# Substitutions in a nanobody designed against an addiction module antitoxin

The target is an addiction module antitoxin from Pseudomonadota.

Target sequence: MIKTSKFDAANYLKSPQAMADYLSEALATDDPEFICDALDTIARAKGMTQVAKETGLSRESLYKSLSGTTKPEFDTIRKVINSFGLRLVAEPIDKTEAA

Starting nanobody, numbered sequentially along the chain: EVQLVESGGGVVQPGRSLRLSCAASGFTFSSYAMHWVRQAPGKGLEWIGNIFISGISIYNPSLKSLVTISRDDSTNTLYLQMNSLRAEDTAIYYCARGKSPISLDPSELDSWGKGTLVTVSS

Co-folded model of the target and the binder:
Amino acid sequence: MIKTSKFDAANYLKSPQAMADYLSEALATDDPEFICDALDTIARAKGMTQVAKETGLSRESLYKSLSGTTKPEFDTIRKVINSFGLRLVAEPIDKTEAA
Amino acid sequence: EVQLVESGGGVVQPGRSLRLSCAASGFTFSSYAMHWVRQAPGKGLEWIGNIFISGISIYNPSLKSLVTISRDDSTNTLYLQMNSLRAEDTAIYYCARGKSPISLDPSELDSWGKGTLVTVSS
């Protein structure tokens, strides 16, 4: 029964805080496919043309880099994250809560 | 078998608060992102928000100030707190499970409850 909502990820990822929260969740999976999927989702929500412009990549290169089918260079990923208005930080893994 | 059972719906007056619960069974609740979706009479589905396994939530921007999603992994229970309820919040409220730990899009919800009706009426 429940069908056909025009919910688009862009509608839910409108603020830098939402982008940061979503990307952090994907990073916590430690799975490169989920991480790429999250980056692709955020980039599409922001606008692939704008992200390409800010990163200095062609739109085609950006699509390929975030597809999960390539191994993009870290510099590419860093630039994409920065274009979202985000910076990378490191946090320790809390193994006492992973039991 | 995956089961999601919502409760806590009913008739409430405008301006009041209401907390809905969703009891989950048949899967490892703590390994899934969980979602709330609602459907008002005569309208399509409206995604309310989610909560990731970490406890961090993303909300529909139009509802963000009105709702809070929480989870209790020790009791396999998902919650939706709604404040300052209005007549337009009248809807069937559904609990749903994401396909993956990072599911966000309603198309990525693979299991749904039957819903609980909330009627906001003076």

All structures and binding outcomes described here are computed predictions, not measurements.

(1) The first design carries I102→L in CDR3, where the isoleucine rests against target helix residues A26 and F34. It performs about as well in silico as the starting nanobody, which remains the parent. Leucine keeps those contacts, adds target Y22 and E25, and hydrogen-bonds to Y22 through its backbone. The site appears to accept either aliphatic side chain.

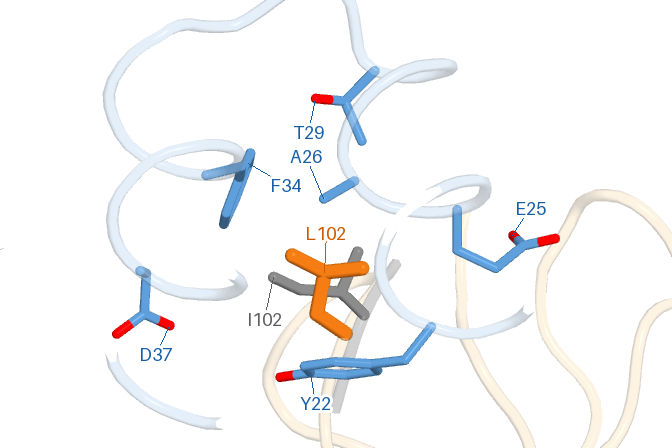
I102→L with target Y22, E25, A26, T29, F34 and D37, showing the old side chain in gray, the new one in orange and the target residues in blue. In every panel, a dashed line is a polar contact in that particular model; only those that persist from model to model count as bonds in the text.

(2) D105→G removes a CDR3 aspartate that only grazes target F7. The design outperforms the parent in silico and replaces it. Glycine is just as marginal a contact, and framework L45 loses a backbone hydrogen bond to target S5, so the contacts do not explain the gain. Added loop freedom, or less negative charge near an acidic target surface, may contribute.

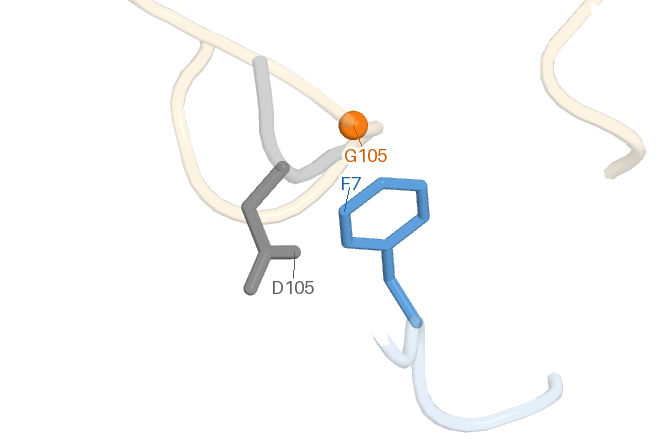
D105→G beside target F7.

(3) P101→A replaces a CDR3 proline that lies against target F34. The substitution is expected to hurt and is dropped. No reliable binding geometry emerges, so the new contacts are unknown. Proline restricts the backbone and may hold this part of the loop in shape.

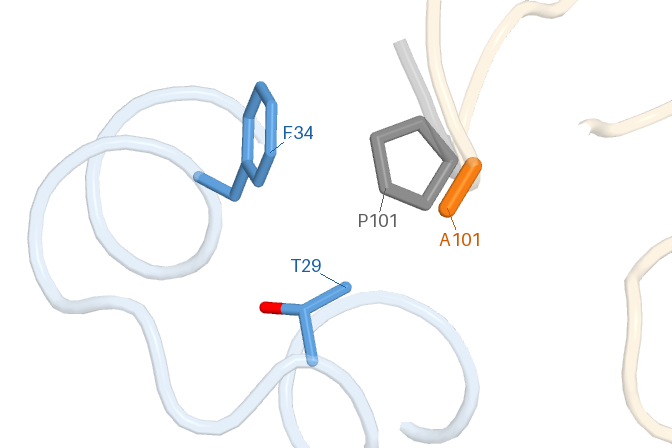
P101→A with target T29 and F34.

(4) I102→Y puts an aromatic ring where the parent's isoleucine now contacts target Y22, A26, F34 and D37, with a backbone hydrogen bond to Y22. This design underperforms in silico. Tyrosine reaches target E25 and hydrogen-bonds to D37, but the backbone bond to Y22 is gone. The larger ring probably displaces the loop.

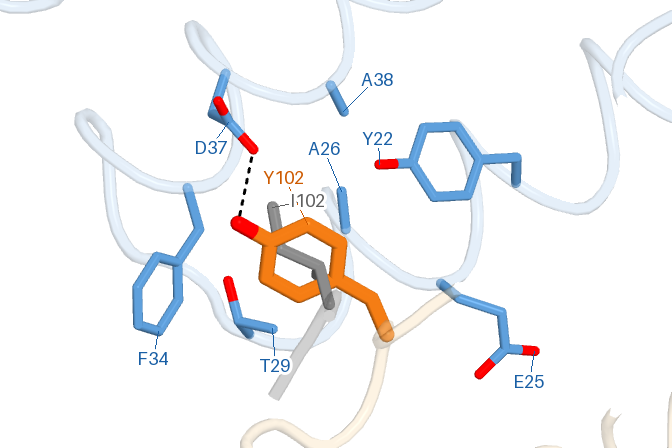
I102→Y among target Y22, E25, A26, T29, F34, D37 and A38.

(5) In CDR2, S54→N lengthens a serine that hydrogen-bonds to target E25. The change is expected to hurt, and serine stays. The complex cannot be modelled with confidence. Although asparagine can also donate hydrogen bonds, the short hydroxyl may be better spaced to meet the carboxylate.

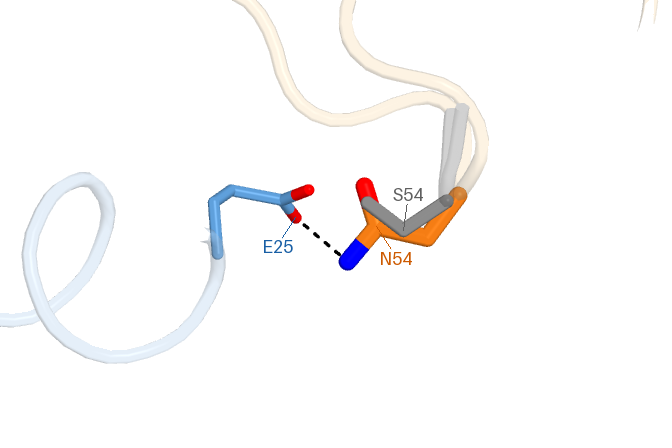
S54→N beside target E25.

(6) L104→F enlarges a CDR3 leucine seated among target F7, L13 and Y22. In silico, the design underperforms the parent. Phenylalanine keeps those neighbors and adds target A9 and Y12, while binder I102 loses its backbone hydrogen bond to Y22. The patch is hydrophobic, but fitting a ring into it seems to disturb the adjoining loop.

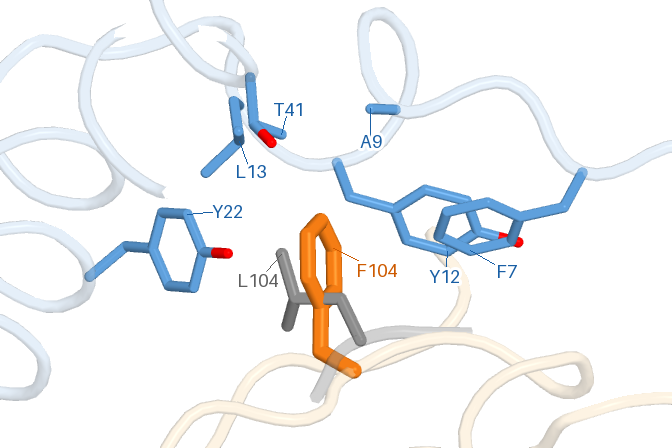
L104→F among target F7, A9, Y12, L13, Y22 and T41.

(7) P106→W exchanges a CDR3 proline that leans on target F7 for tryptophan. Predicted performance is essentially unchanged, and the parent is retained. Tryptophan still meets F7 and extends to target S5. There is apparently room for bulk here, with little to gain from it.

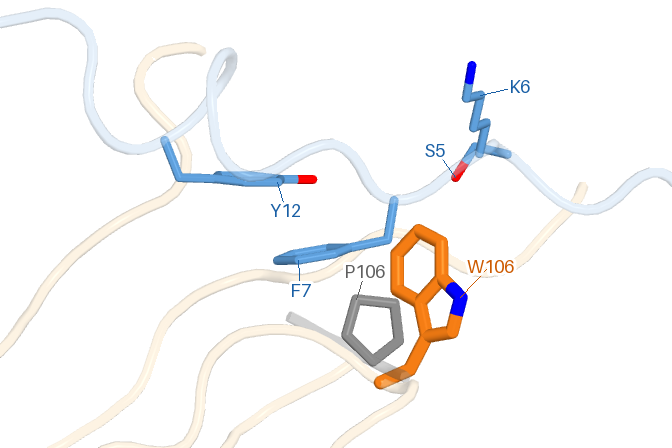
P106→W with target S5, K6, F7 and Y12.

(8) I102→F places phenylalanine at the isoleucine that touches target Y22, A26, F34 and D37. The design underperforms in silico and is set aside. Its placement on the target is too uncertain to assign contacts. Since phenylalanine lacks tyrosine's hydroxyl, ring size or shape is the likelier problem for both.

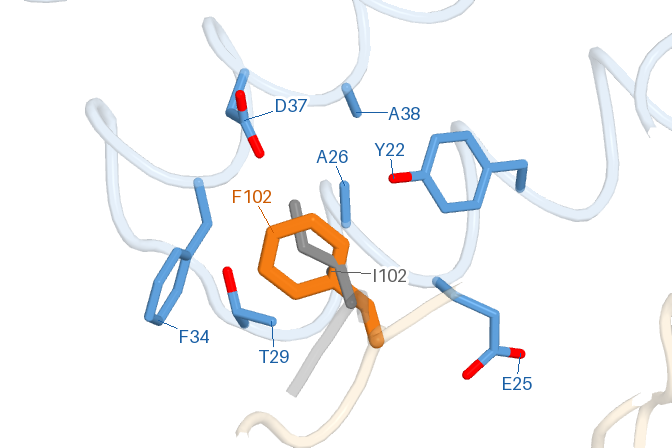
I102→F among target Y22, E25, A26, T29, F34, D37 and A38.

(9) I53→L alters a CDR2 residue that has no consistent contact with the target. The substitution is expected to help and joins D105→G in the parent. Leucine only brushes target E25, and framework W47 loses contact with target F7, which leaves the gain unexplained. One possibility is a subtle adjustment of binder F52 and S54, which flank it and both engage E25.

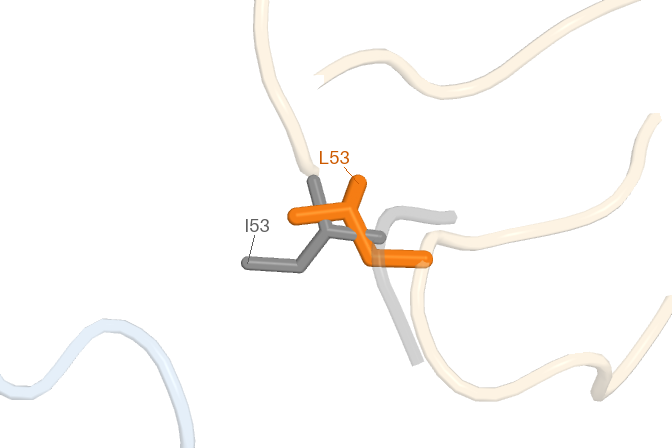
I53→L, with no target residue close enough to be drawn.

(10) S100→H replaces a small CDR3 serine lying against target F34. This design outperforms the parent in silico and is carried forward. Histidine also meets F34, and the rest of the loop gains contacts: I102 with target E25, L104 with target Y12, and S107 through a hydrogen bond to the backbone of target F7. Binder P101 loses target T29. The imidazole may fit the aromatic F34 in a way that seats the whole loop better.

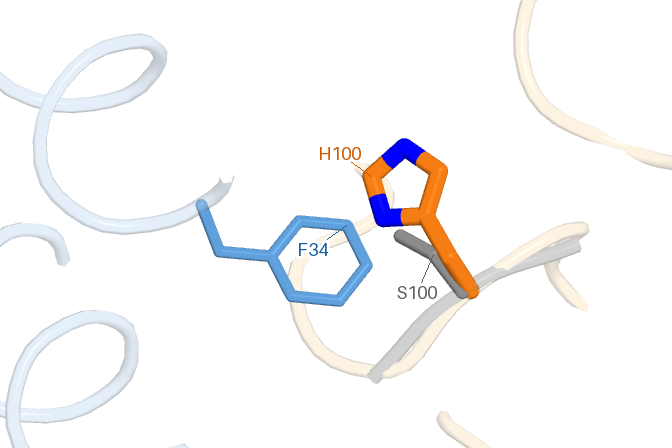
S100→H beside target F34.

(11) I56→H introduces a polar ring in CDR2, where isoleucine rests on target D21. It is expected to hurt substantially and is not kept. Histidine makes only glancing contact with target D21 and E25, and binder I102 loses its backbone bond to target Y22. Binder E108 no longer sits near the like-charged target D37, but any relief is insufficient. Close nonpolar packing seems more useful here than a potential polar partner for the acids.

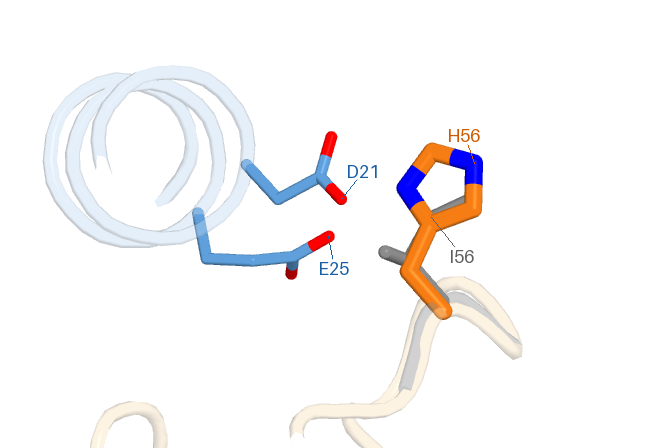
I56→H with target D21 and E25.

(12) I102→F is tested on the updated parent, whose isoleucine contacts target Y22, E25, A26 and F34. The design underperforms by a wide margin in silico. The ring adds target T29 and A38, but the backbone bond to Y22 disappears, and framework N60 and P61 both lose target Y12. Extra bulk plausibly shifts the nanobody at a cost to distant contacts.

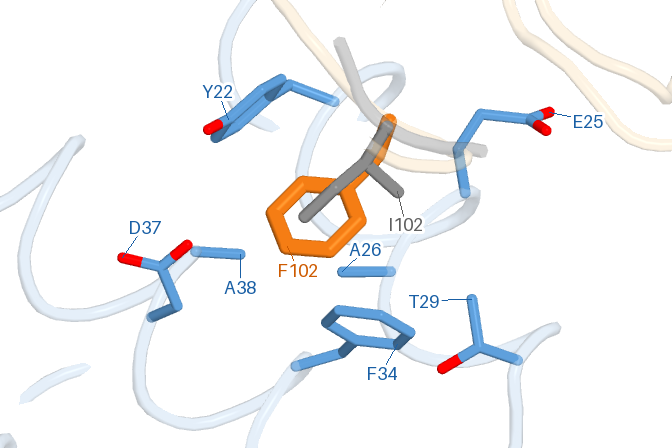
I102→F with target Y22, E25, A26, T29, F34, D37 and A38.

(13) P101→T swaps the proline against target F34 for a branched, polar residue. This is expected to hurt, so proline remains. Threonine only skims target T29 and F34, while target Y22 loses both its contact with binder F52 and its bond to the I102 backbone. Together with the alanine result, this suggests that proline's ring helps position the loop.

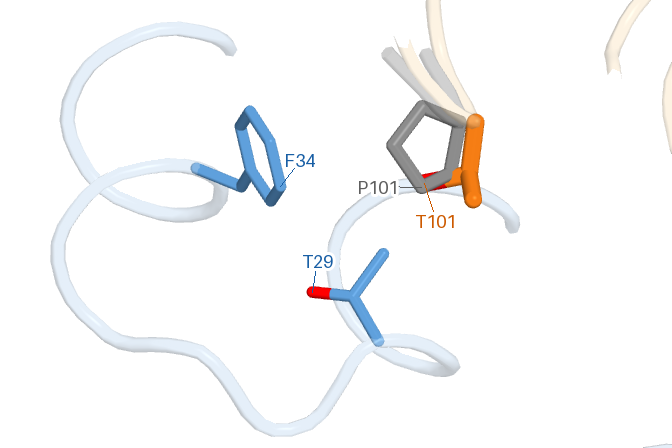
P101→T with target T29 and F34.

(14) I102→Y is applied to the current parent, replacing the isoleucine against target Y22, E25, A26 and F34. In silico, it underperforms severely. Tyrosine hydrogen-bonds to target D37 and reaches A38, but the backbone bond to Y22 is lost and binder P101 leaves F34. As before, the new polar bond does not appear to offset the cost of accommodating a ring.

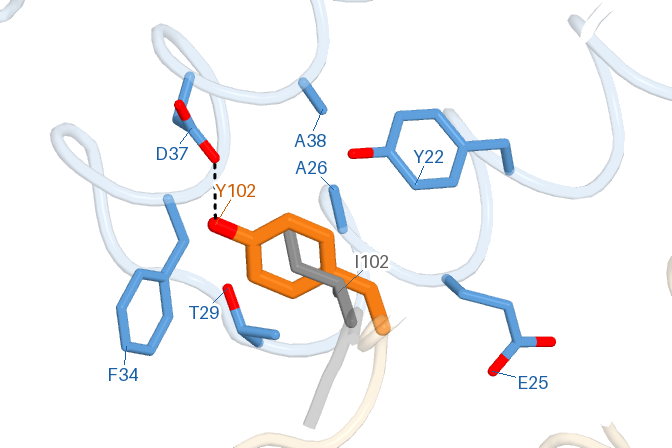
I102→Y with target Y22, E25, A26, T29, F34, D37 and A38.

(15) H100→T shortens the side chain that meets target F34. The substitution is expected to hurt greatly, and the parent stands. Threonine still touches F34, but binder I102 loses target E25, and binder L104 and P106 lose target Y12. Merely touching F34 is apparently not enough to seat the loop.

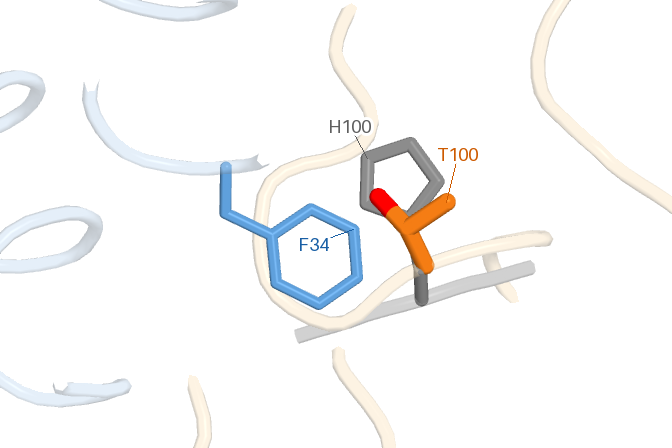
H100→T beside target F34.

(16) H100→N replaces the same histidine on target F34 with an amide. The design strongly underperforms the parent in silico. Asparagine keeps F34, yet the loop loses the same E25 and Y12 contacts as with threonine. Serine, threonine and asparagine can all form hydrogen bonds, so histidine's advantage probably lies in its size and aromatic ring.

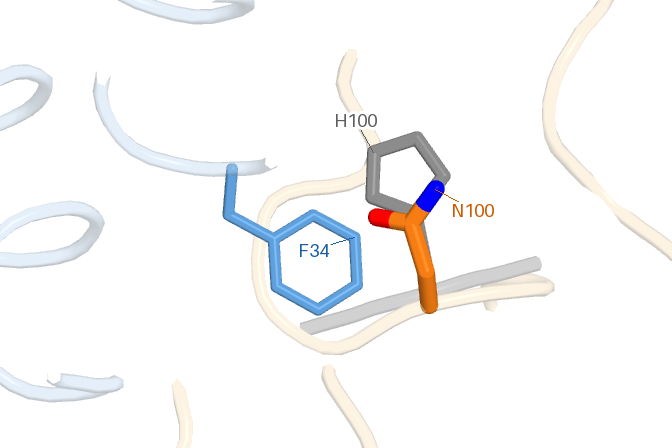
H100→N beside target F34.

The best design overall is I53→L/S100→H/D105→G. It far outperforms the starting nanobody in silico, and its interface is predicted with confidence.

Final sequence: EVQLVESGGGVVQPGRSLRLSCAASGFTFSSYAMHWVRQAPGKGLEWIGNIFLSGISIYNPSLKSLVTISRDDSTNTLYLQMNSLRAEDTAIYYCARGKHPISLGPSELDSWGKGTLVTVSS

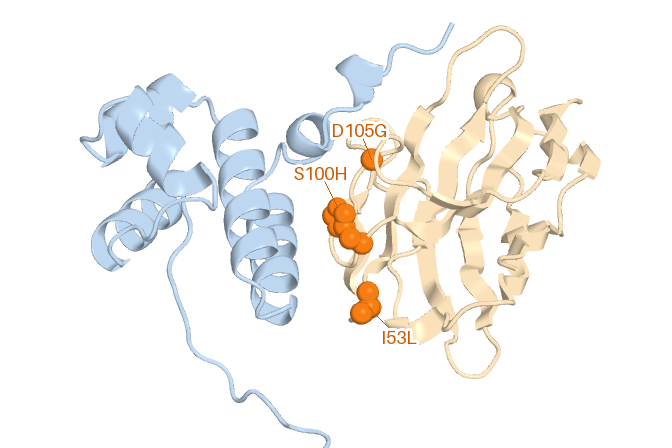
The final complex, with the target in pale blue, the binder in pale orange and the side chains that differ from the start as orange spheres.

Against this target, the predictions favor a CDR3 fitted closely to the aromatic residues F7, Y12, Y22 and F34. On the binder, that means histidine at 100 and proline at 101 against target F34, and an aliphatic residue at 102 whose backbone can bond to target Y22. Leucine suits position 104, between target Y12, L13 and Y22. Position 106 accepts proline or tryptophan, and S107 bonds to the backbone of target F7.

In CDR2, the predictions favor serine at 54 for target E25 and nonpolar isoleucine at 56 against target D21. Glycine at 105 and leucine at 53 are preferred despite making little direct contact. Binder F52 and I58 cover target Y22, and framework W47, N60 and P61 cover target Y12, although none of these is varied here.

The predictions disfavor aromatic residues at 102, phenylalanine at 104, small polar residues at 100, loss of proline at 101, asparagine at 54 and histidine at 56. A larger side chain that touches more of the target is not expected to help if it costs the loop its backbone hydrogen bond to target Y22.